The starting design is a 63-residue minibinder that lays its second and third helices against a GAF domain-containing protein from Staphylococcus. All the structures and outcomes here are computed, and none has been measured.

Target sequence: MNQIDFSQHDYQDEIDRIRHEYEFDFAGIALPSEDHVGTKIKWRYVSGNLNERYQRIVLRHGHGVAGNVMKTGKPMVIPDTTHHEIQSSLFNFPILMSEQITALIAIPLWHNHRVKGVLLLGQRNQKPLPQIARDLSLIKGIGGLTSEDKVML

Starting binder sequence: MEKIITLEELDKLGDKYPANDIHKVVKILKKNGFSDKEIEKKLTDYLKNFFPDEFKNYKVKLN

The binder's V25, L29, K42, L43 and Y46 gather around the target's F91, on a helical surface that includes L90, P94 and M97. At the end of binder helix 3, F50 reaches a target loop at V58, and the binder loop that follows lies against the target's R56 to V58. Each variant is made from the best design so far, which I call the reference, and compared with it.

The first variant is D21T+P52W. In the binder, D21 on helix 2 rests against the target's M97, and P52, in the loop after helix 3, touches the target's V58. All told, this variant is predicted to bind more weakly. It has no reliable placement, so there are no new contacts to read. Tryptophan is much bulkier than proline and releases its backbone constraint, but losing the charge at 21 could matter as well.

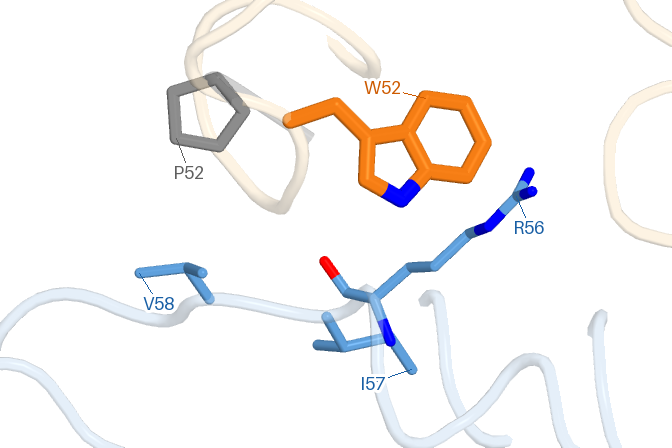
P52W near the target's R56, I57 and V58, with the old side chain gray, the new one orange and target residues blue. Only one of the repeated predictions is pictured each time, with dashes for its possible hydrogen bonds; the text goes by what most predictions agree on, which may be fewer bonds.

Next is K42L+E54R. K42, on helix 3, lies against the target's F91, and the loop residue E54 forms a salt bridge with the target's R56. The predicted effect on binding is strongly negative, and the docking becomes uncertain. An arginine facing R56 would turn attraction into repulsion, though the pair cannot tell us how much each edit costs.

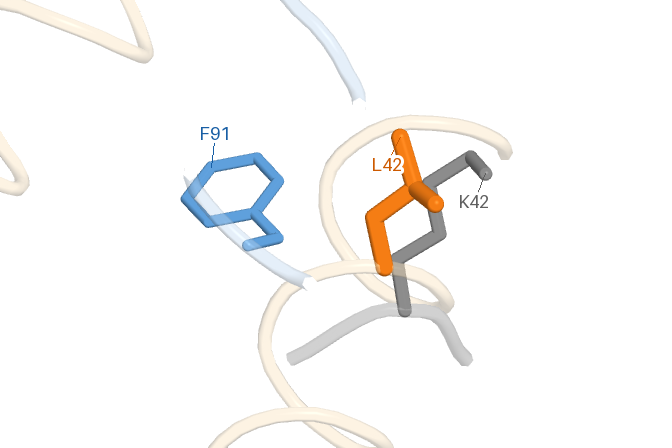
K42L beside the target's F91.

K16Y changes a binder loop residue that hydrogen bonds to the target's R56 through the backbone. Set against the reference, its predicted binding is about level. The tyrosine now packs against R56, as aromatic rings often do with arginine, and perhaps simply trades one modest interaction for another. The starting design remains the reference.

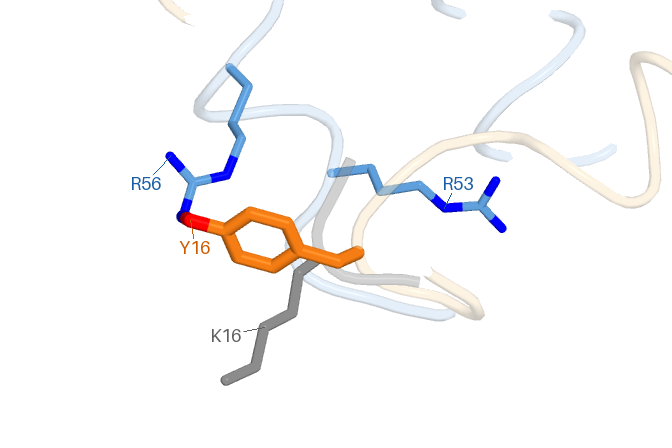
K16Y with the target's R53 and R56.

K42Y puts an aromatic ring in place of the lysine beside the target's F91, with no other edit. This mutant should bind far less avidly than the reference, and it finds no convincing pose. Leucine and tyrosine both remove a charge and a slender, flexible chain, so either feature may matter here, possibly to the binder's own fold.

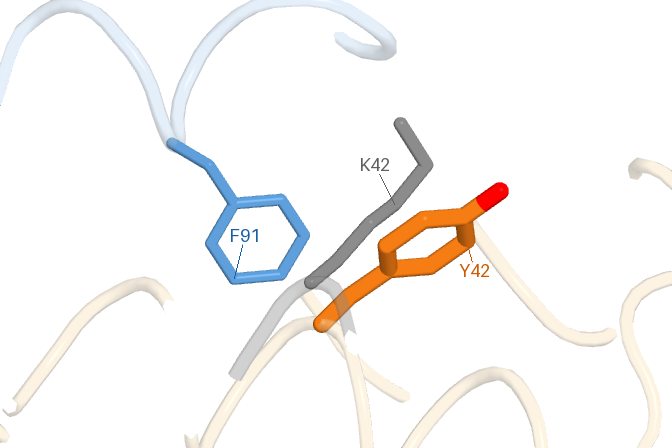
K42Y next to the target's F91.

In T6S+V25I+P52A, T6 is a strand residue with no lasting target contact, V25 on helix 2 meets the target's L90 and F91, and P52 meets its V58. What happens to predicted binding is that it drops steeply. The complex is too uncertain to inspect. These are modest changes in size, and I cannot separate them, although this is another variant that gives up the proline's rigidity.

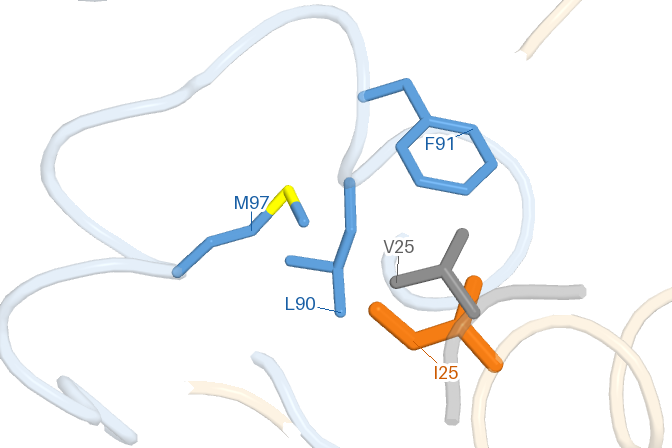
V25I among the target's L90, F91 and M97.

D21N+F50V neutralizes the aspartate beside the target's M97 and shrinks F50. That phenylalanine lies against the target's L59, H63, N92 and P94, while its backbone hydrogen bonds to the backbone of the target's V58. Overall, the variant is predicted to bind much more weakly, with no dependable pose. Valine probably cannot span the space the ring fills, but D21N may contribute too.

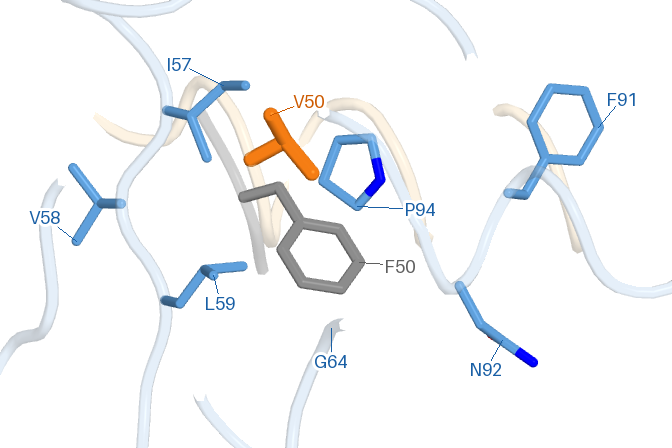
F50V and the surrounding target residues, including V58, L59, N92 and P94.

L43F+Y46E alters the contact face of helix 3, where L43 touches the target's F91 and Y46 covers its F91, P94 and M97. The computed effect on binding is heavily negative, and no placement is trustworthy. Glutamate would bring a charge onto a nonpolar patch, and the larger phenylalanine might crowd F91. Either could be enough.

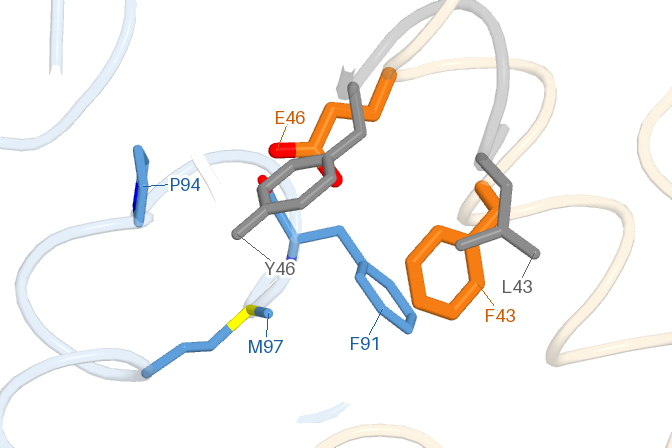
Y46E and L43F facing the target's F91, P94 and M97.

V25F+Y46G+F50I changes the valine on the target's L90 and F91, the tyrosine over its F91, P94 and M97, and the phenylalanine at its V58 loop. In the prediction, it falls far behind the reference and has no settled position. Removing both rings from helix 3 probably hollows out the interface, glycine tends to weaken a helix, and added bulk at 25 need not compensate.

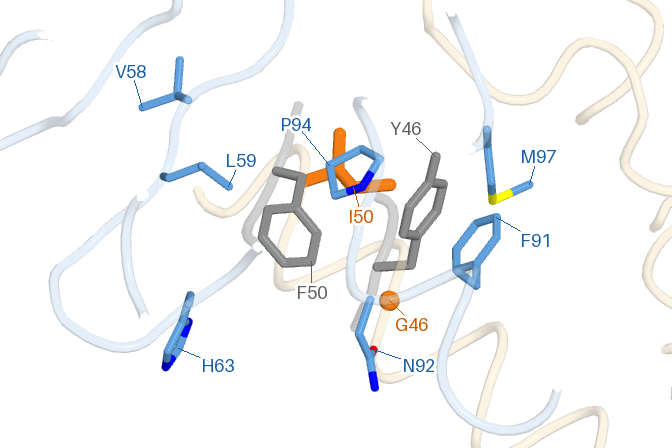
F50I and Y46G with target residues including V58, L59, F91, P94 and M97.

N20I+N32E+F50V combines two helix 2 edits with the valine at 50. N20 has no persistent contact, N32 hydrogen bonds to the target's S88, and F50 sits between the target's L59 and P94. The mutant should bind much less avidly than the reference, and its docking is again unresolved. F50V is shared with an earlier large loss, which makes it a suspect without clearing the other edits.

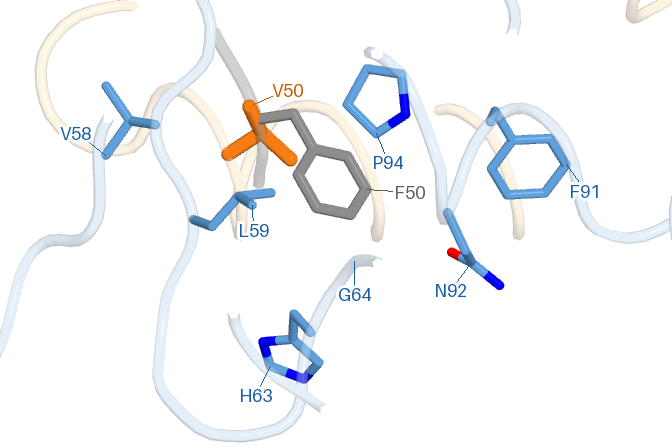
F50V near the target's V58, L59, H63, N92 and P94.

F50Y+P52Y places tyrosines at two binder positions that meet the target's V58 loop, one through its ring and backbone, the other through packing on V58 itself. Predicted binding goes sharply down, leaving no credible pose. Keeping a ring at 50 is not sufficient in this combination. The added hydroxyl may fit poorly, or the loop may need its proline.

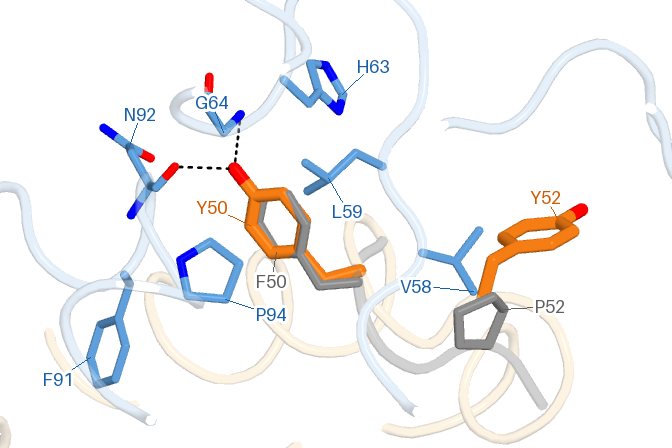
F50Y and P52Y with target residues including V58, L59, H63 and P94.

F50Q changes only the ring lodged among the target's L59, H63, N92 and P94. On balance, this variant is expected to bind far more weakly, and it cannot be placed with confidence. Here the loss belongs to position 50 alone. Glutamine could still offer the backbone hydrogen bond, so I infer that the large nonpolar ring is what holds this corner in place. That would also fit the valine, isoleucine and tyrosine variants.

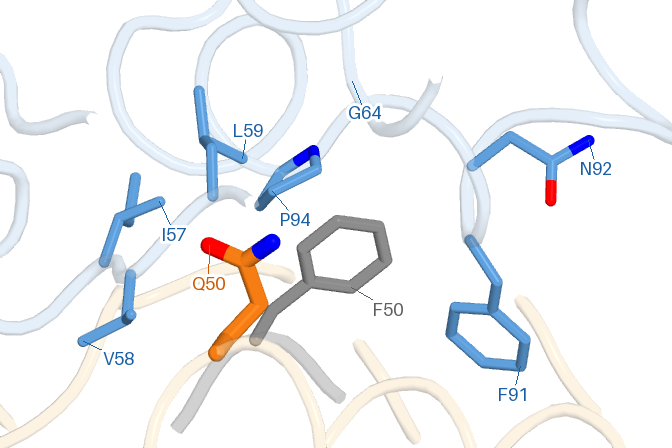
F50Q, with the variant laid onto the earlier design's pose, near the target's V58, L59, N92 and P94.

N32M+F51M replaces the asparagine bonded to the target's S88 and the loop phenylalanine lying on its R56, I57 and P94. The predicted effect on binding is roughly neutral, so neither edit is kept. M32 packs against the target's H84 and S88, and M51 makes a backbone hydrogen bond to its R60. The binder's P18 also picks up the target's R56 and I57, and N20 its R53, while Y46 loses the target's M97. These gains and losses may roughly cancel.

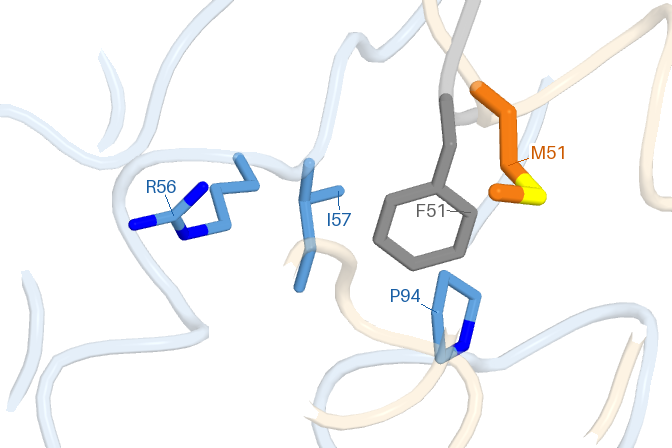
F51M alongside the target's R56, I57 and P94.

V25I, now on its own, adds a methyl group to the side chain touching the target's L90 and F91. Its predicted binding essentially matches that of the reference, which stays unchanged. The isoleucine keeps F91 and exchanges L90 for M97, apparently an even trade. The large loss with T6S+V25I+P52A therefore probably comes from the other edits or from the combination.

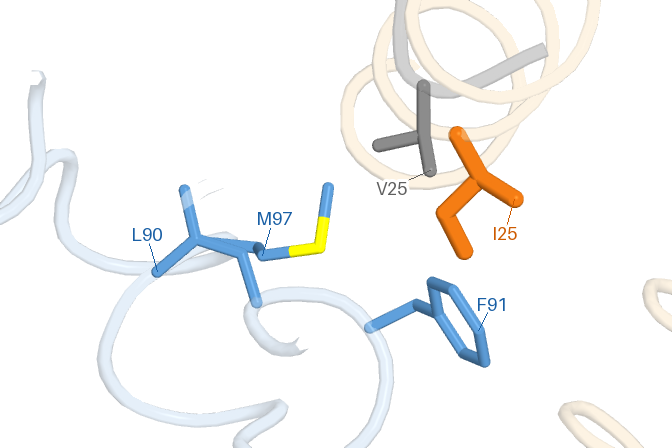
V25I against the target's L90, F91 and M97.

D21E lengthens the acid resting on the target's M97 by one methylene. This mutant should bind far more avidly, and it becomes the reference. E21 retains M97, forms a salt bridge with the target's R53, and both packs against and hydrogen bonds to its Q100. The extra reach probably brings the carboxylate to partners that aspartate misses, an opportunity that the short, neutral threonine and asparagine would also lack. The gain comes even though the binder's K16 loses its backbone bond to the target's R56 and F51 leaves the target's P94.

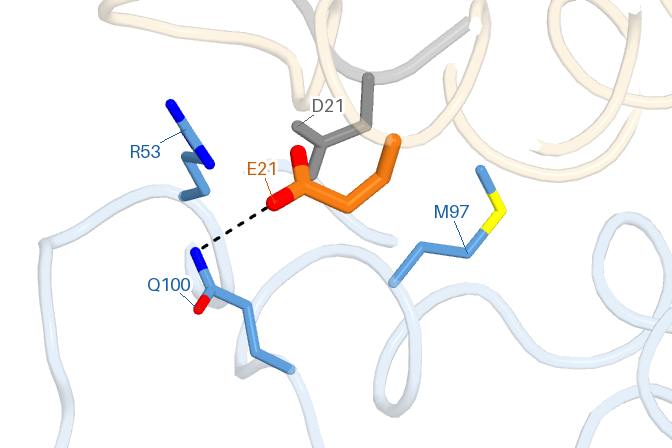
D21E with the target's R53, M97 and Q100.

E8K+P18G is built on that design. E8, on helix 1, has no regular contact with the target, while the loop residue P18 now lies against the target's R53, M97 and S98. Predicted binding goes up, and both edits are carried forward. K8 still has no steady contact, and G18 only grazes R53. The backbone hydrogen bond to R53 passes from the binder's G14 to D15, and N32 gains packing on the target's H84. The binder's I22 loses the target's M97, and K42 loses its F91, so that lysine contact seems dispensable. Glycine may let the loop settle differently, but the contacts give no clear explanation, and the charge reversal could contribute.

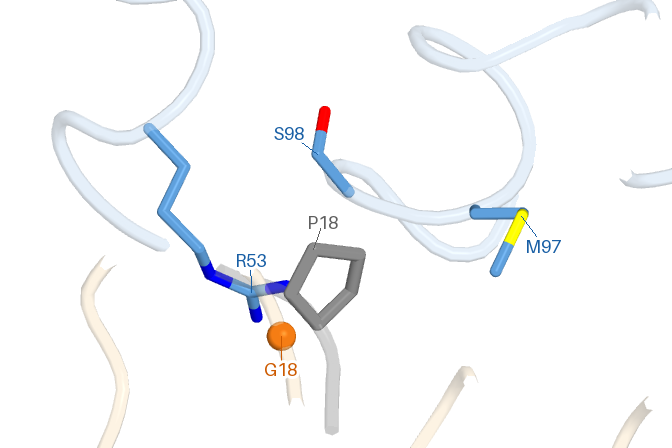
P18G near the target's R53, M97 and S98.

In D11K+Y17F+N32F, D11 on helix 1 has no sustained contact, Y17 in the loop leans on the target's R56, and N32 hydrogen bonds to the target's H84 and S88 while packing on H84. Taken together, the edits are predicted to strengthen binding, and all three enter the reference. K11 makes no lasting contact and F17 stays on R56. F32 gives up the hydrogen bonds to lie across the target's H84, Q87 and S88, and the binder's E54 regains its salt bridge with R56. Broader packing at 32 is a plausible contributor, although no variant isolates it, and methionine there came with no net gain.

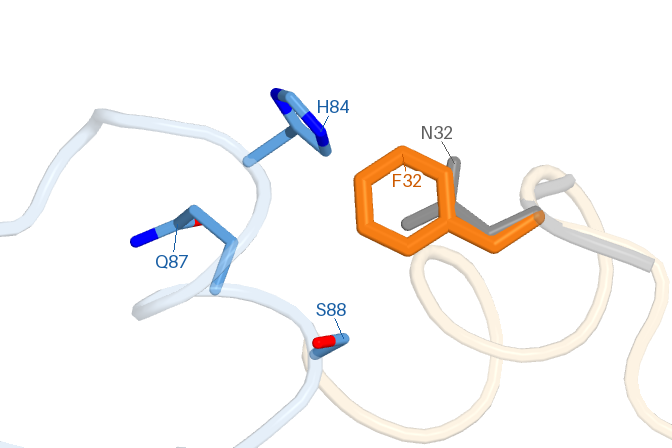
N32F facing the target's H84, Q87 and S88.

V25T+N49E changes a valine that now touches the target's L90, F91 and M97, and a helix 3 asparagine that just brushes its V58 and H63. The predicted effect on binding is negative, and the reference stands. T25 keeps L90 and F91 but loses M97, while E49 packs against H63 and hydrogen bonds to it. A hydroxyl in this nonpolar patch may cost more than the new bond returns, though the glutamate could carry its own penalty.

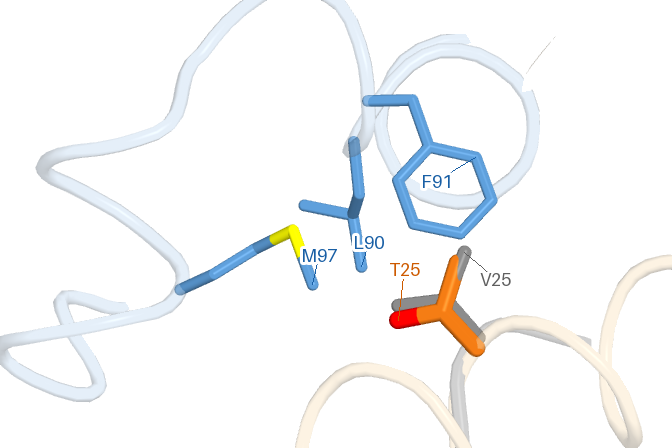
V25T with the target's L90, F91 and M97.

The best design overall is thus E8K+D11K+Y17F+P18G+D21E+N32F, which has a confidently modelled interface and is predicted to bind far better than the start.

Final binder sequence: MEKIITLKELKKLGDKFGANEIHKVVKILKKFGFSDKEIEKKLTDYLKNFFPDEFKNYKVKLN

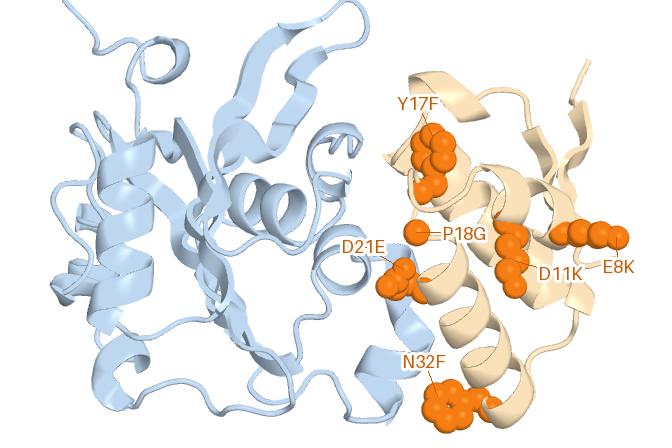
The whole final complex, with the target pale blue, the binder pale orange and the side chains that differ from the start as orange spheres.

The predictions favor a nonpolar face around the target's F91, built from the binder's I22, V25, L29, L43 and Y46, with valine or isoleucine acceptable at 25. They favor phenylalanine at 50, fitted between the target's L59 and P94 with its backbone bonded to the target's V58. At the rim they favor acids that reach the target's arginines, above all glutamate at 21 for R53 and Q100, supported by the binder's D15 at R53 and E54 at R56. Phenylalanines at 17 and 32, glycine at 18 and lysines at 8 and 11 are favored only in the combinations tried.

The clearest things to avoid are losing the ring at 50 and putting tyrosine at 42. On the weaker evidence of combined edits, the predictions also favor keeping the binder's Y46 and P52, leaving position 54 acidic, and keeping polar groups off the patch around the target's F91.